Client: The target is a bacterial flagellar basal-body/hook protein C-terminal domain-containing protein.

Target sequence: MIMATTLDHAFKVNTSGIITQRVKMTTIAENLANLMTLKDEETGLPYQKKYVTFEATGDGVRVSDIGRSTDPFARYFDPAAPQSDENGYFYLPNVDMPSEMVNLKYTEVMFEVNSNAFKLTKQMYQTATELMK

Starting minibinder sequence: DDEFDEILDELLDQLKKLRKYLKKFYKKKKKDDDDDEDEQETVAKAVTKMKKVIKGIDKLLEDIQ

Folding the sequences together gives this model.
Amino acid sequence: MIMATTLDHAFKVNTSGIITQRVKMTTIAENLANLMTLKDEETGLPYQKKYVTFEATGDGVRVSDIGRSTDPFARYFDPAAPQSDENGYFYLPNVDMPSEMVNLKYTEVMFEVNSNAFKLTKQMYQTATELMK
Amino acid sequence: DDEFDEILDELLDQLKKLRKYLKKFYKKKKKDDDDDEDEQETVAKAVTKMKKVIKGIDKLLEDIQ
């Protein structure tokens, strides 16, 4: 009754947290996989870092936006390089390894919090079910 | 049920190991400047490990719903 409704809400909150961290992990993985992607086929420019934003809901959290960073690309002058443009420059993605490591730490912490809460909620549900036998 | 909790623990352990792996590599890079090939391999391994975790989370979410 009231306990079952509270546990159902807790499951939704914990599930939403896991879902959003899964989306963030995908974004981090894509950024790392594209550290040296000098030309994104969609834009013709170096890969642009993806970022994720979140918003609160009544039952937890959801992804509000997945965007591309407009931070400057690193620029190098090498007219001999085959990837260089007409002006002799080539560009690298605006992905930064230390920043991705920070994002990964945050994801780890949030996954741990949601995982522990999920296990606790599940234990409480099982105990309530056993008491009704 | 026990399998569900084991999957959660395994995924968390993989995330912790992944982060320590990248931290150790980044610390080593500050001391050595020759290892550009090691950097690419390390990042590729990290991406592979992350994809395994993501796949594991997807299986977990299917079991919930």

Consultant: All structures and binding effects here are computed predictions, not measurements.

Client: Real talk, is L8H/L12E/L15F in the binder bad news for binding?

Consultant: Yes, predicted binding suffers badly. The original leucines cover a target helix: L8 against its S115 and K119, L12 against F111 and E112, and L15 against E108, F111 and nearby M25. The variant has no reliable pose. A glutamate beside target E112 could be repelled, but no edit is tested alone.

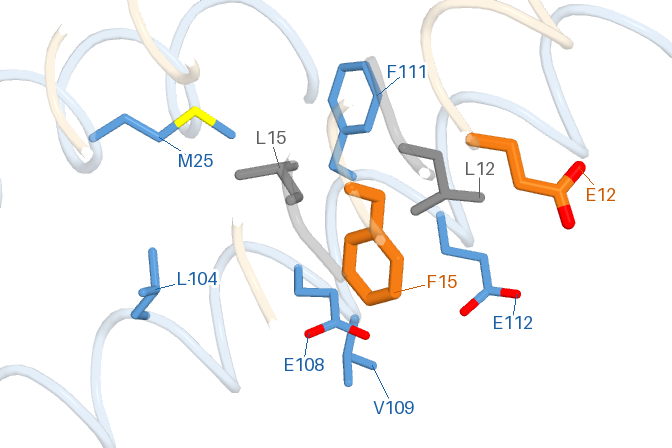
L15F and L12E overlaid on the earlier pose near target M25, F111 and E112, with old side chains gray, new ones orange and target residues blue. In every panel, a dashed line is a polar contact in that particular model; the text goes by what most predictions agree on, which may be fewer bonds.

Client: Compare F4V/L11I/L15A with the running best, still the starting design: which is expected to bind more tightly?

Consultant: The running best, by a wide predicted margin. Binder I11 retains target F111, but V4 keeps F118 while losing K122, and A15 keeps E108 while losing M25 and F111. The smaller side chains probably leave hydrophobic surface uncovered.

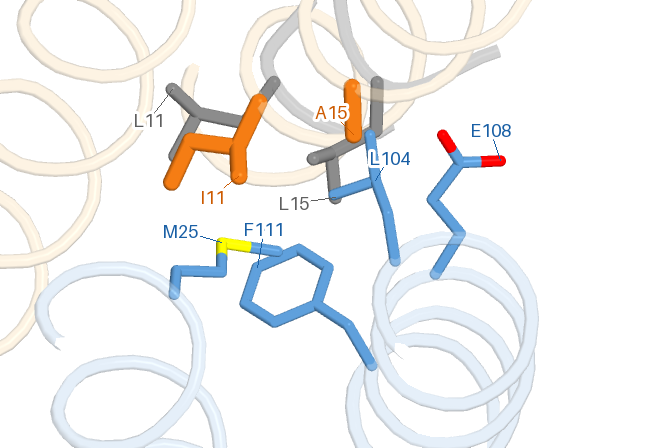
L15A and L11I beside target M25, L104, E108 and F111.

Client: Would L11Y/L12F/L15V/L61M be expected to bind less well than the running best?

Consultant: Yes, much weaker binding is predicted. Binder L11, L12 and L15 surround target F111, while L61 meets target I19. Aromatics might crowd F111 and valine might fall short of it, though the variant cannot be placed well enough to tell.

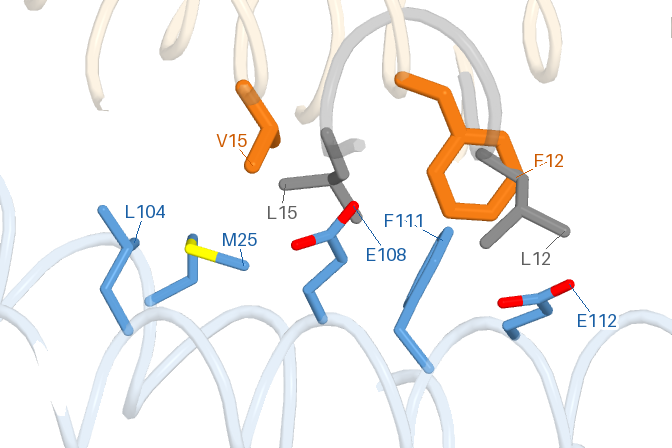
L15V and L12F near target M25, E108, F111 and E112.

Client: Pick the word for predicted binding with L8Q/D33E/V43L: stronger or weaker?

Consultant: Stronger, as modelled, so this becomes the running best. Binder Q8 still rests against target S115 and K119, and now hydrogen-bonds to both and to N116. An amide can donate and accept hydrogen bonds, which plausibly suits this polar patch better than leucine. Binder L43 meets target L32 and L35 as valine did, and loop position 33 stays off the interface. Glutamine is the likeliest contributor, but its effect is not isolated.

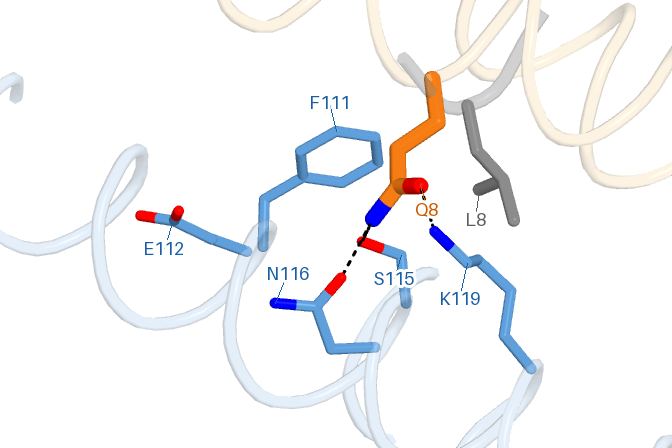
L8Q among target S115, N116 and K119.

Client: Is L15A/R19K/F25Y/D58S deleterious to binding?

Consultant: Yes, severely so in the prediction, with no dependable pose. In the running best, binder R19 and D58 form salt bridges with target E108 and R22, L15 touches target M25 and E108, and F25 touches target M97. Serine removes a charge and alanine removes hydrophobic bulk, and either could matter.

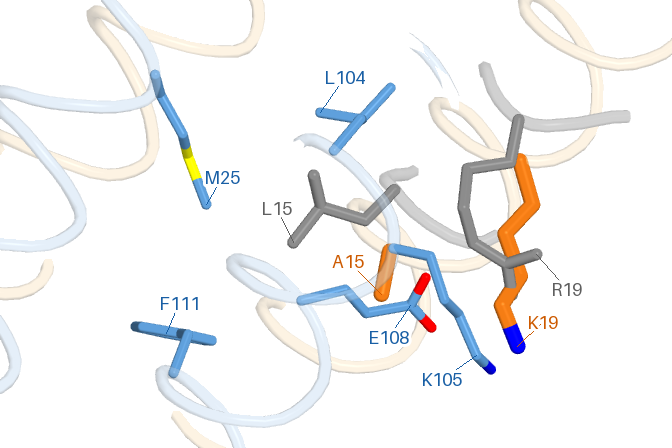
R19K and L15A overlaid on the earlier pose near target M25, K105 and E108.

Client: Is F4Y/L12E/R19E/L43M bad news for binding?

Consultant: Yes, modelled binding drops sharply, and the pose is uncertain. Binder F4, against target S115, F118 and K119, and L43, against target L32 and L35, get fairly conservative replacements. I suspect the glutamates more: they put negative charge beside target E112 and E108, where leucine packing and an arginine salt bridge used to be.

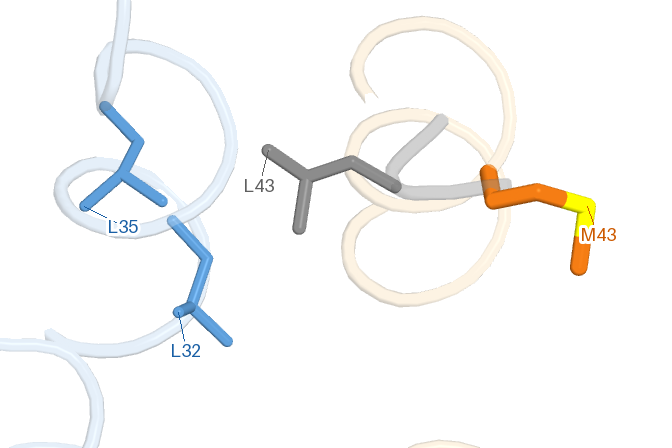
L43M overlaid on the earlier pose beside target L32 and L35.

Client: Which is expected to bind more tightly, I54V/D58E/I64M/Q65L or the running best?

Consultant: The running best is predicted to, by far. On the binder's second helix, I54 lies against target R22, M25 and T26, D58 pairs with that arginine, and I64 meets target F118. Binder Q65 has no lasting partner. Shortening I54 while lengthening D58 may spoil the fit around R22, but there is no trustworthy structure to confirm it.

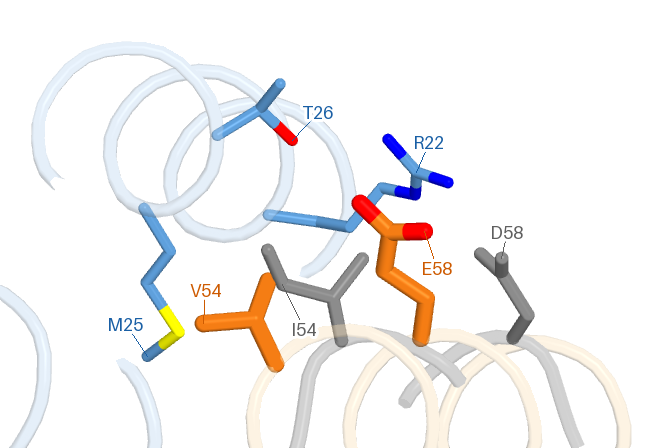
I54V and D58E overlaid on the earlier pose near target R22, M25 and T26.

Client: Is Q8K/Y26E/Q40K/L43I predicted to bind less well?

Consultant: Yes, far weaker binding is expected, with no settled pose. Lysine replaces the binder's hydrogen-bonding Q8 with a positive charge near target K119, and glutamate replaces the Y26 ring lying on target M97 and P98. Both look unfavorable. L43I also reshapes the side chain facing target L32 and L35, whereas binder Q40 has no stable contact to lose.

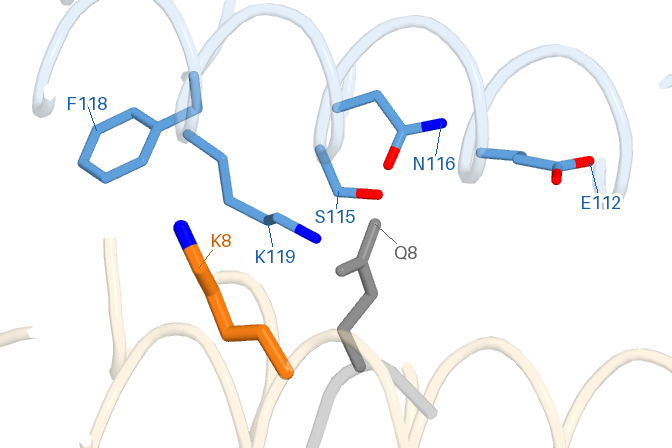
Q8K overlaid on the earlier pose near target S115, N116 and K119.

Client: Stronger or weaker with Y26I/K29Y/I54Q/I64W?

Consultant: Much weaker, as modelled, and the binder sits differently. Its position 26 lets go of target M97 and P98, and position 54 of R22, M25 and T26. Binder Y29 finds target A33, and W64 keeps target F118 while adding a backbone hydrogen bond with K122. Those gains apparently cannot replace the lost packing.

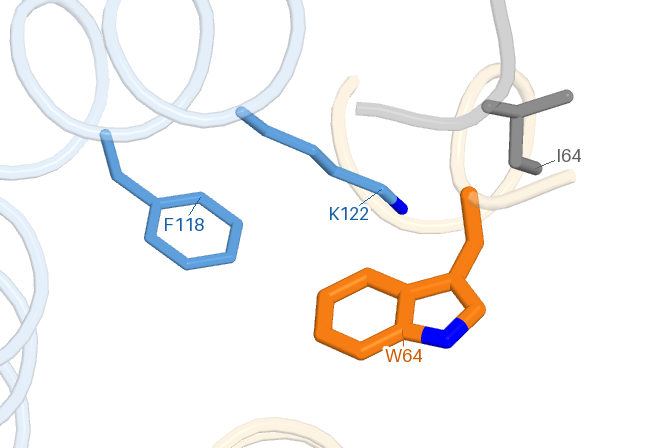
I64W near target F118 and K122, with the old binder overlaid on the new pose.

Client: Is L22R/K29R/L61I deleterious?

Consultant: Yes, the predicted loss is large. Binder L22 sits against target L32 and M97, a greasy spot where burying arginine's charge could be costly. L61I alters the branching next to target I18 and I19, while binder K29 has no regular partner. With the variant's placement unresolved, the cause stays uncertain.

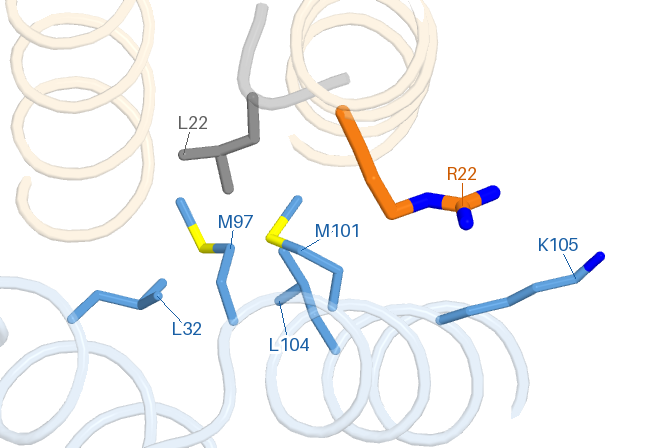
L22R near target L32, M97, M101 and L104.

Client: Frankly, is L15I/I54V/L61F/I64L bad news?

Consultant: Yes, computed binding suffers greatly, although everything stays hydrophobic. Binder I15 and L64 keep their predecessors' partners, and F61 adds target T15. However, V54 holds only target M25, losing R22 and T26. Elsewhere, binder L22, L43 and L60 lose target M97, L32 and F111, respectively. That suggests small shape changes can unsettle packing along both helices.

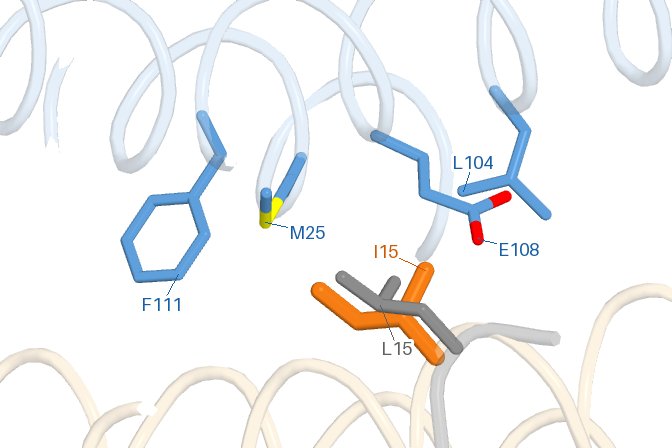
L15I beside target M25, L104, E108 and F111.

Client: Compare L11I/L22M/F25Y/I64M with the running best: which is expected to bind more tightly?

Consultant: The variant is predicted to, and its edits carry forward. Binder M22 keeps target L32 and M97 and extends to E100 and M101. Y25 adds target L35 to M97, M64 adds target T15 and I18 to F118, and I11 stays on target F111. Flexible methionines may fill gaps between target helices that branched side chains miss. L11I, F25Y and I64M also appear in earlier losing variants, so a group's outcome is no verdict on each member.

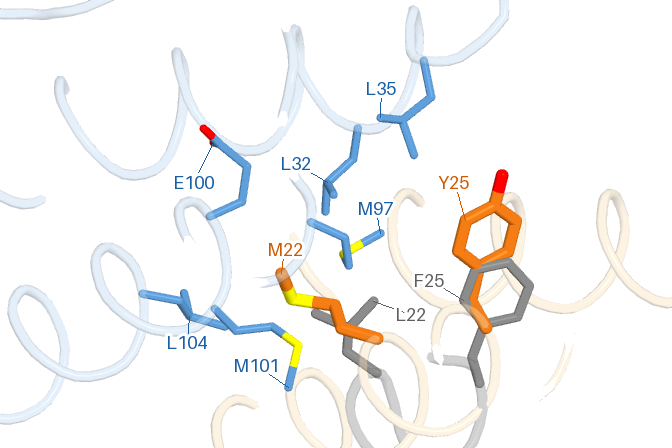
L22M and F25Y near target L32, L35, M97, E100 and M101.

Client: Would weaker binding be expected from Q8E/L15I/M50F/I57V?

Consultant: Yes, far weaker binding is predicted. Binder E8 gains a salt bridge with target K119 but gives up hydrogen bonds to S115 and N116. Although I15 keeps leucine's partners, F50 loses target I28 and L104, and V57 loses target M25. Binder L43 also leaves target L32 and L35, so the second helix seems less well seated.

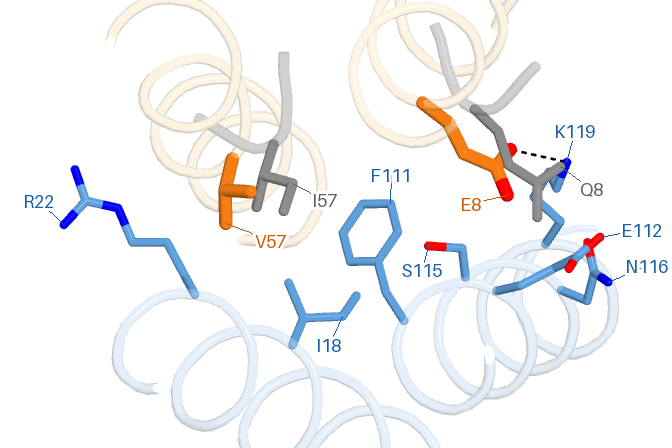
Q8E and I57V with target R22, F111, S115, N116 and K119.

Client: Pick one for D1A/D5E/L12K/I54T: stronger or weaker?

Consultant: Weaker, by a large computed margin, and no clear pose emerges. Binder D1 only grazes target K122, and D5E preserves the charge that pairs with target K119. The likelier costs are the more polar replacements for L12, against target F111 and E112, and I54, against target R22, M25 and T26.

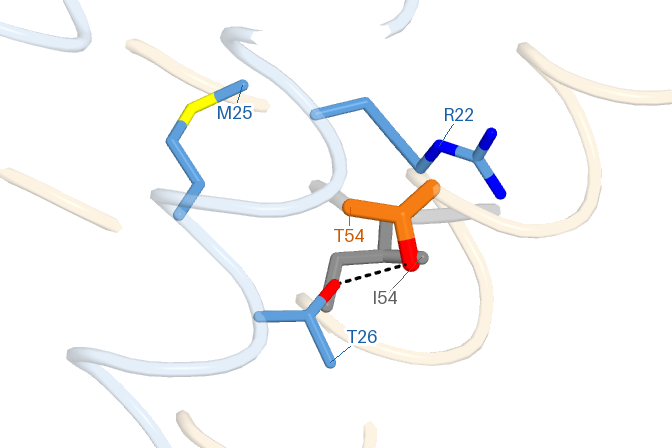
I54T beside target R22, M25 and T26.

Client: Is D1Q/L12N/R19N/M64W deleterious to binding?

Consultant: Yes, strongly, according to the prediction. Asparagine offers neither binder L12's hydrophobic cover for target F111 nor R19's charge for target E108. Tryptophan may also fit poorly where M64 lies among target T15, I18 and F118. These remain inferences, because the variant's position is unreliable.

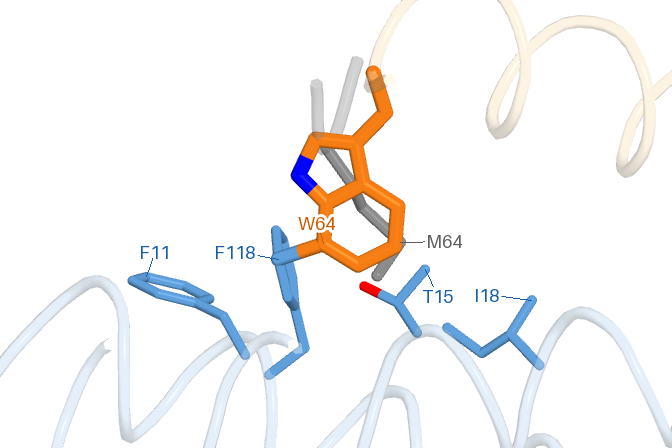
M64W near target F11, T15, I18 and F118.

Client: Real talk, is D5T/Q8K/L60A bad news?

Consultant: Yes, predicted binding suffers, though less drastically. Binder T5 trades a salt bridge with target K119 for a hydrogen bond. K8 still hydrogen-bonds to target N116, but no longer to S115 or K119, and A60 falls short of target F111. New contacts elsewhere, including binder I11 with target M25, apparently do not compensate.

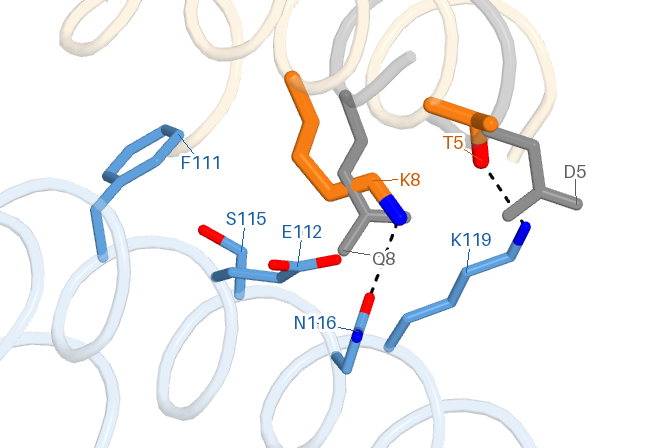
Q8K and D5T near target S115, N116 and K119.

Client: Between L15Y/R19K/K29Q and the running best, which is expected to bind more tightly?

Consultant: The running best is heavily favored in the prediction, and the variant has no convincing pose. Binder L15 sits among target M25, L104 and E108, where tyrosine might bury an unsatisfied hydroxyl. Lysine keeps R19's charge but may not match its reach to target E108. Binder K29 merely brushes target M36.

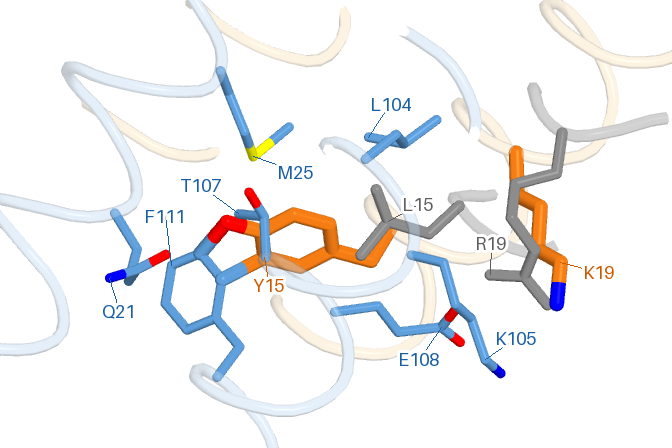
L15Y and R19K near target M25, L104, K105 and E108.

Client: Is F4R/M50F/V53I predicted to bind less well?

Consultant: Yes, weaker binding is expected. Binder R4 abandons phenylalanine's packing against target S115, F118 and K119, and lies near the like charge of K122. F50 loses target I28 despite its bulk, and I53 loses valine's faint touch on target M25. Position 4 is a plausible main cost.

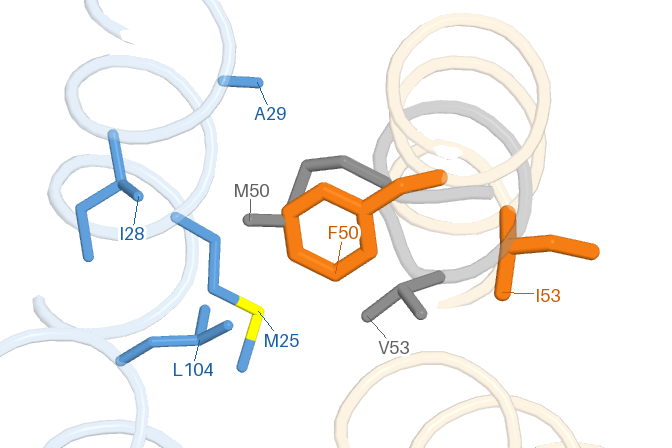
M50F and V53I near target M25, I28, A29 and L104.

Client: Stronger or weaker with L15F/E39A/M50A/I57M?

Consultant: Stronger, as predicted, and the edits are kept. Binder F15 retains target M25, L104 and E108 and adds T107 and F111. M57 adds target Q21 to R22, M25 and F111. A50 keeps only target A29, giving up M25, I28 and L104, while position 39 stays off the interface.

Since binder L15 and M50 shared target M25 and L104, shrinking position 50 may make room for the ring. The earlier losing variant with L15F kept M50 and also carried L8H/L12E, and either difference could explain the contrast.

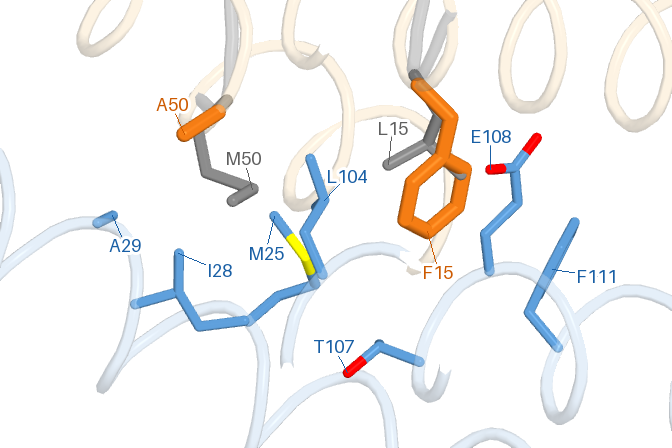
L15F and M50A among target M25, A29, L104, T107 and F111.

Client: Which design is best overall?

Consultant: That one, with far better predicted binding than the start and a confidently modelled interface. It combines L8Q/D33E/V43L, L11I/L22M/F25Y/I64M and L15F/E39A/M50A/I57M.

Final sequence: DDEFDEIQDEILDQFKKLRKYMKKYYKKKKKDEDDDEDAQETLAKAVTKAKKVIKGMDKLLEDMQ

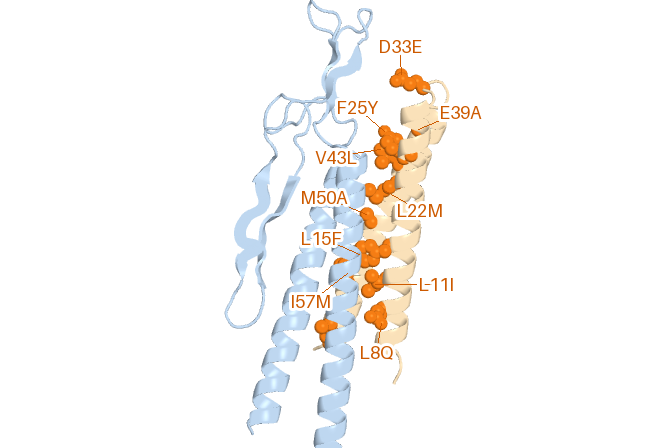
The final complex, with the target pale blue, the binder pale orange and side chains that differ from the start as orange spheres.

Client: What does this target want from a binder?

Consultant: The predictions favor two helices with a closely fitted hydrophobic face. At its center, binder I11, L12, F15, M57 and L60 surround target F111, while F15, I54 and M57 cover target M25, with a small A50 accompanying the large F15. At one end, binder M22, Y25, Y26 and L43 cover the target's L32, L35 and M97 region. At the other, binder F4, L61 and M64 cover target F118, I18 and I19.

They also favor matched polar partners: a neutral amide at binder position 8 for target S115, N116 and K119, and salt bridges from binder D5, R19 and D58 to target K119, E108 and R22, respectively.

They argue against replacing binder L12, R19 or I54, putting charge at 4, 8, 22 or 26, using alanine, valine, isoleucine or tyrosine at 15, or placing phenylalanine at 50. Because every variant changes several residues, these preferences rest on combinations and are less certain for any single edit.